The binder, a nanobody, covered a helix and a neighbouring strand of a STAS domain-containing protein from Blastococcus. This surface combined small and branched hydrophobic side chains with a histidine and several glutamates.

Target sequence: MPGADATALSVEVRRDGDRPVVAASGELDVLGRELLDAVLSHVRETHSGVVAVDLSGVSFVDSHGLAPALGADVVLVAASPPVCRLLRLMGLPVPAMR

Starting nanobody: QVQLQESGGGLVQAGSSLRLACAATGSVFGIIYAGWYRQAPGKQRGMVAIIRRGRSPEYADSVKGRFTISRDNAKNTVYLQMNSLKPEDTATYYCHAAIATRDGDVFRYRTYWGQGTQVTVSS

Modelled complex:
């Protein structure tokens, strides 16, 4: 029987044309970051270009969890209200809110 | 639908070996990373060993040289070989894994914890 914390973040990978889209939903904290980093690394094994990150499903985020979406080889294409709020506090650009 | 099942724990004397197994069952496409964590009464759960795709395994300092993590991708199973066991290794051992599943053209990734298996090392 899995523990409740194991399902706090879910990450989905799909294609939009040539570009992979990595969509996260749930809580993007220290544990969520570990999953998101691992999925991004896995996607980059078969894709050398910029990877789109969609955080419109994220219900909670802290500065540690946000870090993978701020990398040079990703583009943040959507963000939920908590993510937008954190980006504003950090003085960073905010994508379309969802 | 995805579950992690640990096995291999037990009561052993110091100096003995045990091999833990963590089998991922259900609609598993693959394991992205997995690890073993342990928790003794009154202590926080701590990392023991982690194995990730394409990287060398990581170990807690207290187990380096004695414990080895490995995986069998065909069986979706992760192992922890524990040699030269000490009373300090007594704990509940938990498997933690990031599992990929496939839903049509979409891959989904989540993490899961097993229920734990008890390891007790007597002096």
């Amino acid at each position: 029987m899995p523990g409740a914390d194991a399902t706090a973040l879910s990450v989905e990978v799909r294609r939009d044309g040539d570009r992979p889209v990595v969509a996260a939903s749930g809580e993007l904290d220290v544990l969520g970051r570990e999953l998101l980093d691992a999925v991004l690394s896995h996607v980059r094994e078969t894709h050398s270009g910029v990877v789109a990150v969609d955080l419109s499903g994220v219900s909670f985020v802290d500065s540690h969890g946000l870090a993978p979406a701020l990398g040079a080889d990703v583009v943040l294409v959507a963000a939920s209200p908590p993510v937008c709020r954190l980006l504003r506090l950090m003085g960073l650009p905010v994508p379309a809110m969802r | 639908q995805v579950q992690l099942q640990e096995s291999g724990g037990g009561l052993v004397q110091a100096g003995s070996s045990l091999r833990l197994a963590c089998a991922a069952t259900g609609s598993v496409f693959g394991i992205i990373y997995a690890g073993w964590y342990r928790q003794a009464p009154g202590k926080q759960r701590g990392m023991v060993a982690i194995i990730r795709r394409g990287r060398s395994p990581e170990y807690a300092d207290s187990v380096k040289g004695r414990f080895t993590i490995s995986r069998d991708n065909a069986k979706n199973t992760v192992y922890l070989q524990m040699n030269s066991l000490k009373p300090e290794d007594t704990a509940t051992y938990y498997c933690h894994a990031a599992i990929a599943t496939r839903d049509g053209d979409v891959f989904r990734y989540r993490t899961y914890w097993g229920q734990g298996t008890q390891v007790t090392v007597s002096s």

All structures and effects on binding were computational predictions, and none was measured. Residues are numbered sequentially along each chain, without an antibody numbering scheme.

In the starting model, the binder's CDR1 and CDR2 loops faced the helix, while CDR3 ran along the strand and also reached the helix. Each candidate was made by mutating the current lead, initially the starting nanobody, and was compared with it.

## Candidate 1: positions 33 and 109

Serines replaced Tyr33 in CDR1 and Tyr109 in CDR3. Tyr33 had rested on the target's Glu34, Leu35 and Ala38, hydrogen-bonding to the Leu35 backbone. Tyr109 had contacted target Val11, Val13, Val39 and His42, with a backbone hydrogen bond to Val11.

With both serines in place, predicted binding was weaker, and the lead was kept. Ser33 only grazed Glu34, Ser109 met Leu35, and the binder shifted, losing its bonds to target Val13 and Glu45. Removing two rings probably left hydrophobic surface uncovered, though their separate contributions were unresolved.

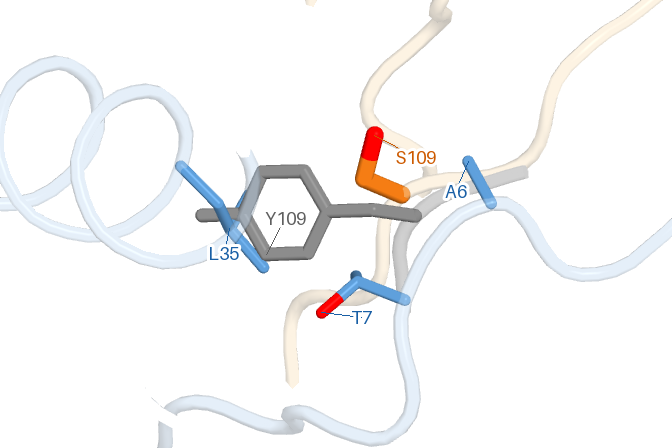
Serine in place of Tyr109 near target Ala6, Thr7 and Leu35, with the old binder laid onto the new pose (old side chain gray, new orange, target residues blue). Each close-up shows one of several predicted models, with close polar atoms joined by dashes; the description keeps to bonds found in a majority of the models.

## Candidate 2: position 98

This candidate had tryptophan in place of Ala98, a CDR3 residue that had only brushed the target's Leu35. When the mutation was applied, binding was expected to weaken greatly, and it was discarded. No reliable pose emerged, perhaps because a site suited to a methyl group could not accommodate an indole.

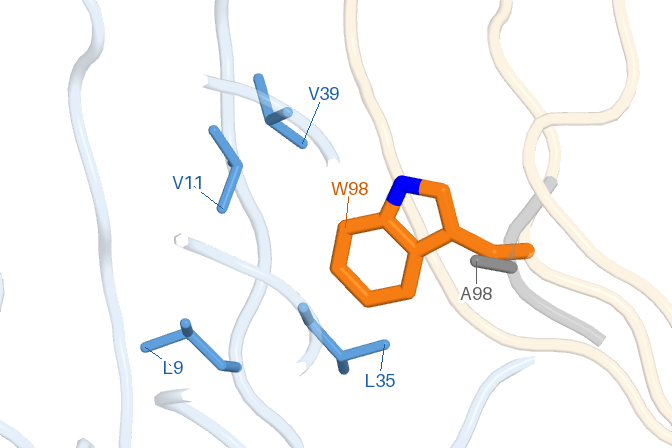
Tryptophan in place of Ala98, with target Leu9, Val11, Leu35 and Val39.

## Candidate 3: position 111

Tryptophan replaced Thr111 of CDR3, which had lain against target Leu35. The mutation destabilized the modelled complex and was dropped. Trp111 reached the target's Leu31, Glu34 and Leu35, but the binder's Tyr33 lost its packing on Leu35 and Ala38. The larger ring seemed to gain contacts at its neighbour's expense.

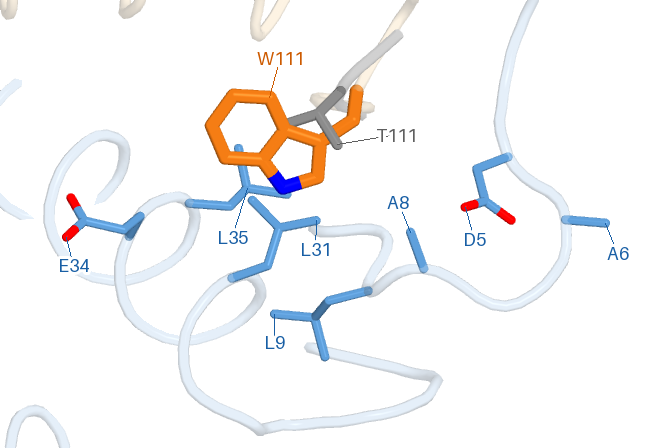
Tryptophan in place of Thr111, near target Leu31, Glu34 and Leu35.

## Candidate 4: position 53

Glutamate was placed at Arg53 in CDR2, which had formed a salt bridge with target Glu45. This binder was predicted to match the current lead, which stayed. Glu53 lay near the like charge of Glu45 without evident penalty, suggesting that this bridge contributed little.

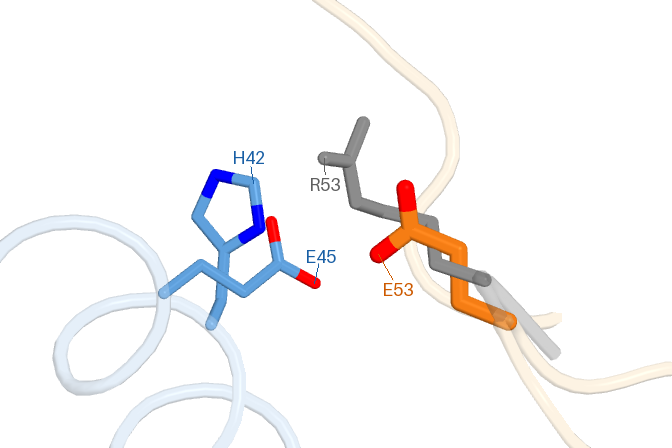
Glutamate in place of Arg53, with target His42 and Glu45.

## Candidate 5: positions 30 and 110

Lysine replaced Gly30 in CDR1, which had no stable contact, and glutamate replaced Arg110 in CDR3, which had touched and hydrogen-bonded to target Ser10. The variant performed on par with the current lead in the prediction and was not adopted. Lys30 skimmed target His42, while Glu110 kept both interactions with Ser10, plausibly because a hydroxyl can partner either charge.

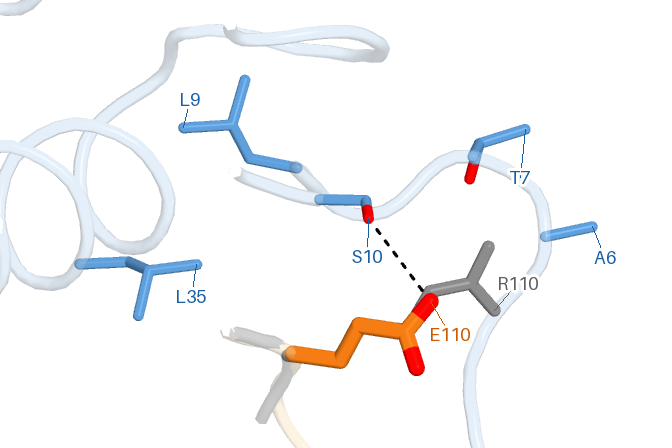
Glutamate in place of Arg110, near target Leu9 and Ser10.

## Candidate 6: positions 33 and 106

The mutations were tryptophan in place of Tyr33, which had covered target Glu34, Leu35 and Ala38, and aspartate in place of CDR3's Val106, which had rested on target Glu12.

Predicted affinity worsened sharply, and both were discarded. Trp33 made only glancing contact with the helix. Asp106 touched target Arg14 but brought negative charge close to Glu12, and the binder's Arg108 lost its packing and salt bridge there. Poor fit, repulsion or both could have been responsible.

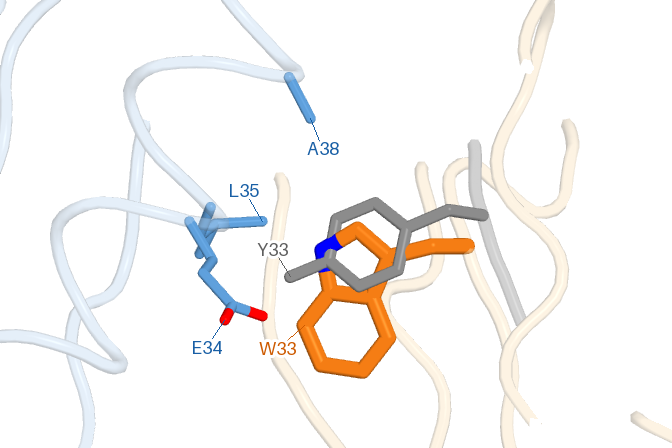
Tryptophan in place of Tyr33, with target Glu34, Leu35 and Ala38.

## Candidate 7: positions 107 and 110

Tryptophan replaced Phe107 in CDR3, whose backbone had hydrogen-bonded to that of target Val13, and glutamine replaced Arg110, the partner of target Ser10. With these in place, computed binding was about the same, leaving the lead unchanged. Trp107 kept the backbone bond, which needs no particular side chain. Gln110 touched Ser10 without the hydrogen bond, which therefore appeared dispensable.

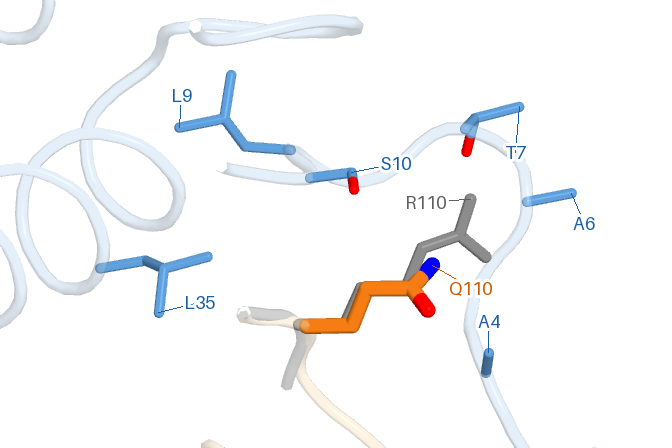
Glutamine in place of Arg110, near target Leu9 and Ser10.

## Candidate 8: positions 109 and 110

Valine replaced Tyr109, which had spanned the target's strand and helix, and leucine replaced Arg110, beside target Ser10. When both were applied, binding was expected to weaken, and neither was retained.

Val109 now bonded to the backbone of target Thr7 instead of Val11 and contacted Thr7, Leu31 and Leu35, while Leu110 met target Ala4 and Ala6. This stretch of CDR3 had changed partners. Since position 110 had tolerated other residues, loss of the tyrosine was the likelier cause, although it was not tested alone.

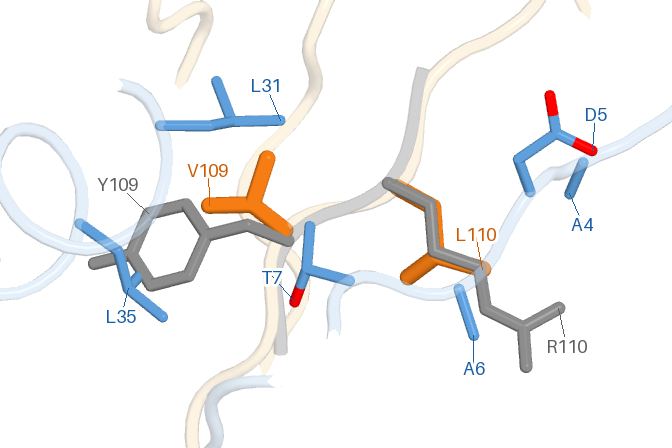
Valine in place of Tyr109 and leucine in place of Arg110 near target Ala4, Ala6, Thr7, Leu31 and Leu35, with the old binder laid onto the new pose.

## Candidate 9: positions 107 and 112

Leucine replaced Phe107, the backbone partner of target Val13, and phenylalanine replaced Tyr112, a CDR3 residue without consistent contact. The pair left the complex's predicted stability unchanged and was set aside. Leu107 preserved the backbone bond. Phe112 lay against the target's Gly3 and Ala4, which probably offered too little surface to matter.

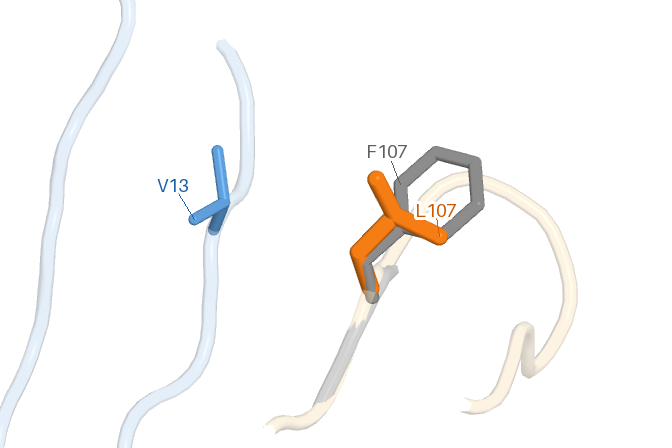
Leucine in place of Phe107, with target Val13.

## Candidate 10: position 110

This candidate carried only methionine in place of Arg110, the hydrogen-bond partner of target Ser10. It was predicted to match the current lead and was not carried forward. Met110 still touched Ser10, indicating that neither the charge nor the hydrogen bond was needed.

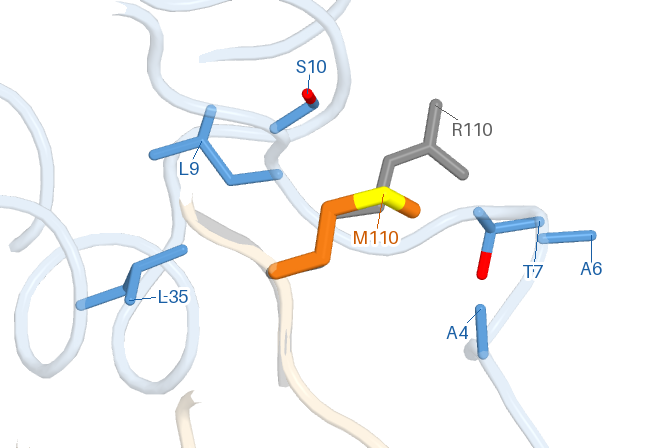
Methionine in place of Arg110, near target Leu9 and Ser10.

## Candidate 11: position 32

Leucine replaced Ile32 in CDR1, which had packed against target Ala38. The variant performed better in the prediction and became the current lead. Leu32 kept Ala38 and also reached the target's Val39 and His42. Leucine branches one carbon further from the backbone than isoleucine, which probably let the same volume fit more closely against the helix.

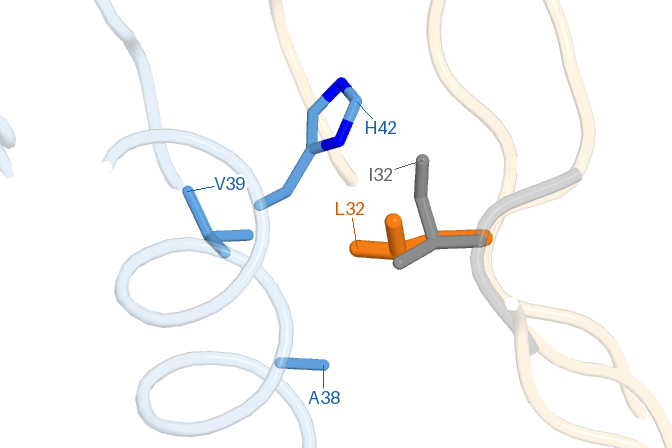
Leucine in place of Ile32, with target Ala38, Val39 and His42.

## Candidate 12: positions 54 and 107

Arginine replaced Gly54 in CDR2, which had no lasting contact, and valine replaced Phe107, whose backbone had paired with target Val13. Predicted affinity improved, and both mutations joined Leu32 in the current lead.

Arg54 lay against target Glu45 and formed a salt bridge with it. Val107 kept the backbone bond, while the binder's Arg110 lost its hydrogen bond to target Ser10. The new arginine was a plausible source of the gain, but valine, which favors extended strands, might also have helped, and neither was tested alone.

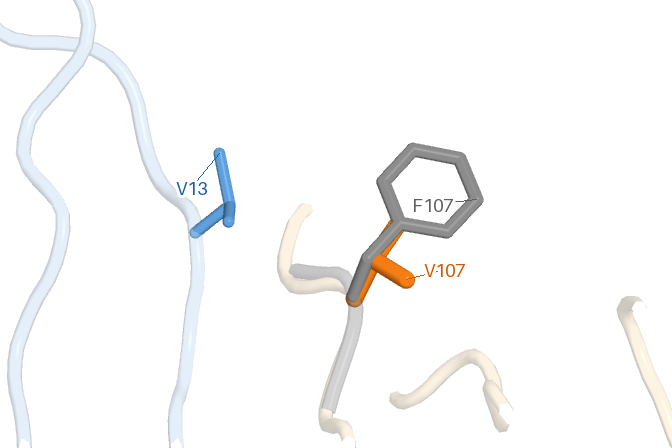
Valine in place of Phe107, with target Val13.

## Candidate 13: position 105

Asparagine replaced Asp105 in CDR3, which had scarcely touched target Val13. With asparagine in place, modelled binding was about the same, and the lead stood. Asn105 only brushed the target's Val13 and Arg14, so the position was probably too peripheral for its charge to matter.

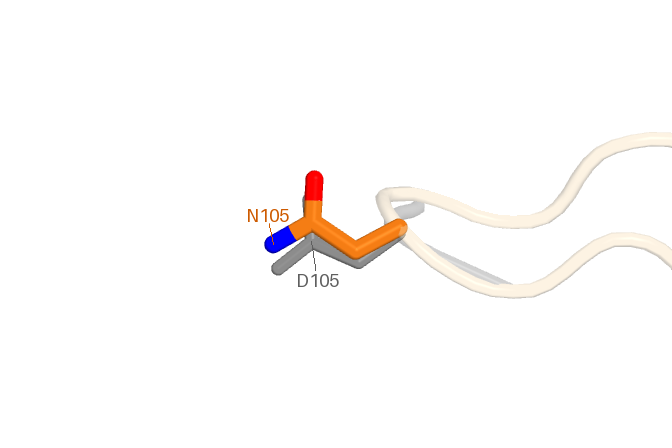
Asparagine in place of Asp105, with no target residue close enough to be drawn.

## Candidate 14: position 32

Serine replaced Leu32, which had covered target Ala38, Val39 and His42. When this mutation was applied, binding was expected to weaken, so leucine stayed. Ser32 merely grazed Ala38 and was presumably too short and polar to cover this patch.

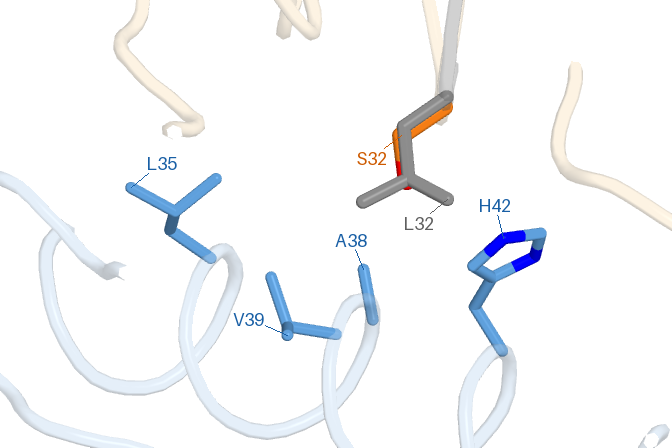
Serine in place of Leu32, with target Leu35, Ala38, Val39 and His42.

## Candidate 15: position 112

Histidine replaced Tyr112, which still lacked a regular target partner. The mutation left the modelled complex about as stable and was not kept. His112 touched target Gly3, apparently too small a contact to help.

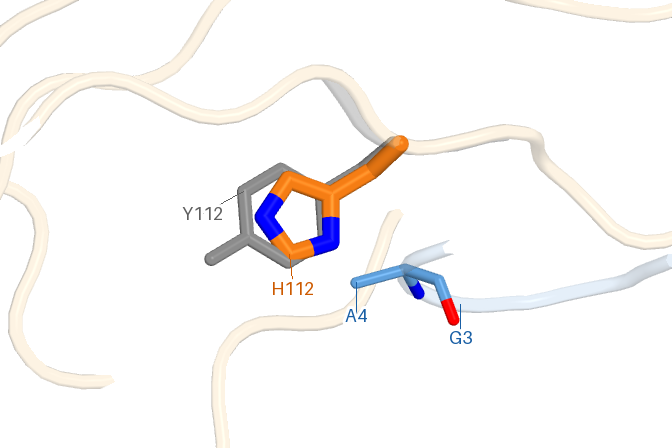
Histidine in place of Tyr112, with target Gly3 and Ala4.

## Candidate 16: positions 32 and 107

Two starting residues were restored: isoleucine in place of Leu32, which had contacted target Ala38, Val39 and His42, and phenylalanine in place of Val107, the backbone partner of target Val13. This binder was predicted to underperform the current lead, which was retained. Phe107 kept the backbone bond, whereas Ile32 reached only Ala38, pointing tentatively to position 32.

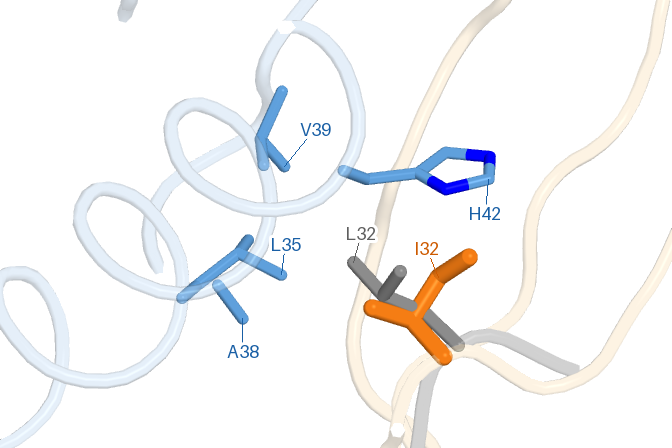
Isoleucine in place of Leu32, with target Leu35, Ala38, Val39 and His42.

## Candidate 17: position 32

Isoleucine alone replaced Leu32 at its site on target Ala38, Val39 and His42. The variant performed worse in the prediction and was dropped. Ile32 again touched only Ala38, and the binder's Arg53 lost a hydrogen bond to His42. This isolated the preference for leucine and, the two being isomers, suggested that shape underlay it.

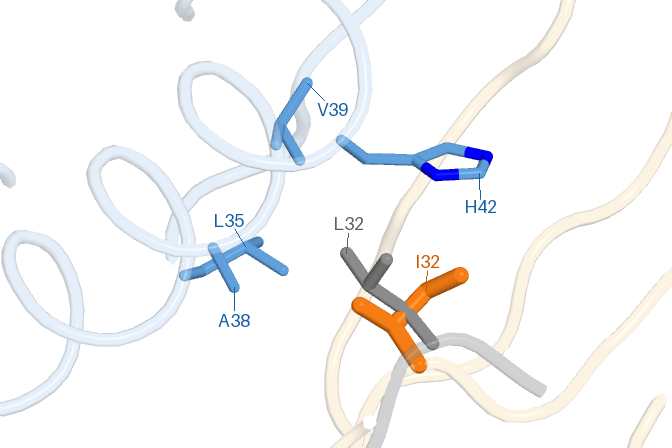
Isoleucine in place of Leu32 as a single mutation, with target Ala38, Val39 and His42.

## Candidate 18: position 112

Asparagine replaced Tyr112, which had made no persistent contact. Predicted affinity was maintained, and the lead was unchanged. Asn112 skimmed the target's Gly3 and Ala4, consistent with a position at the margin of the interface.

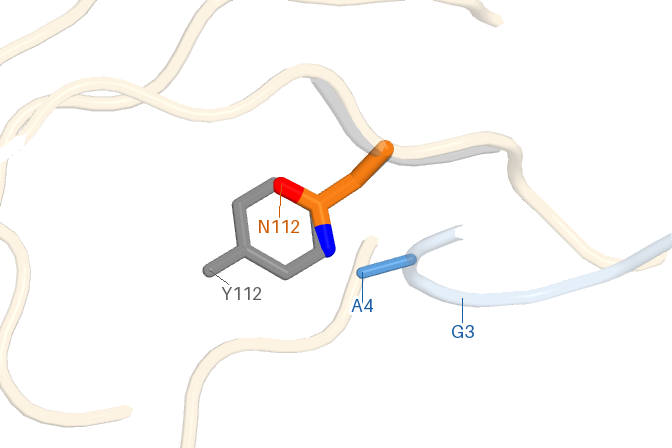
Asparagine in place of Tyr112, with target Gly3 and Ala4.

## What the predictions favored

The best design was candidate 12, carrying Leu32, Arg54 and Val107. Its interface was modelled with confidence, and it was predicted to bind far better than the starting nanobody.

Final sequence: QVQLQESGGGLVQAGSSLRLACAATGSVFGILYAGWYRQAPGKQRGMVAIIRRRRSPEYADSVKGRFTISRDNAKNTVYLQMNSLKPEDTATYYCHAAIATRDGDVVRYRTYWGQGTQVTVSS

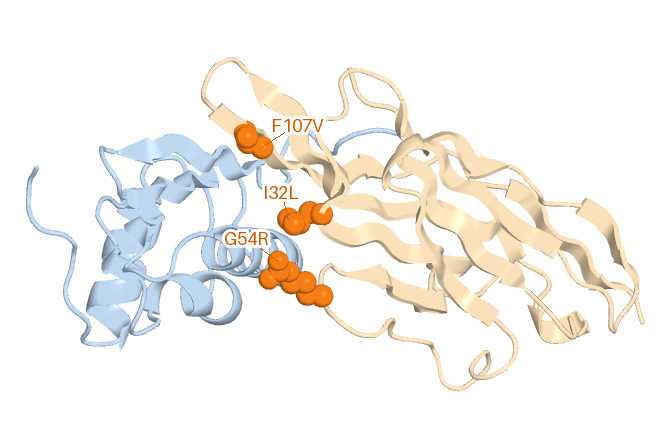
The final complex, with the target pale blue, the binder pale orange and the side chains that differ from the start as orange spheres.

The predictions favored close hydrophobic coverage of the target's helix. At binder position 32, leucine, spanning target Ala38, Val39 and His42, was preferred to isoleucine or serine. Tyrosine appeared suited to position 33, on target Glu34, Leu35 and Ala38, and to position 109, between strand and helix, although both were replaced only in double mutants.

The best design also paired the backbones of binder residues 107 and 109 with target Val13 and Val11, and met the target's glutamates with arginines: Arg52 at Glu34, Arg108 at Glu12, and Arg53 and Arg54 at Glu45. Arg52 and Arg108 were never varied, and Arg53 tolerated charge reversal in the starting design. Binder positions 105, 107, 110 and 112 accepted different side chains.

The predictions argued against tryptophan at binder positions 98 and 111, where small residues fared better, and, less certainly, against replacing either interface tyrosine or placing an acid at position 106 beside target Glu12.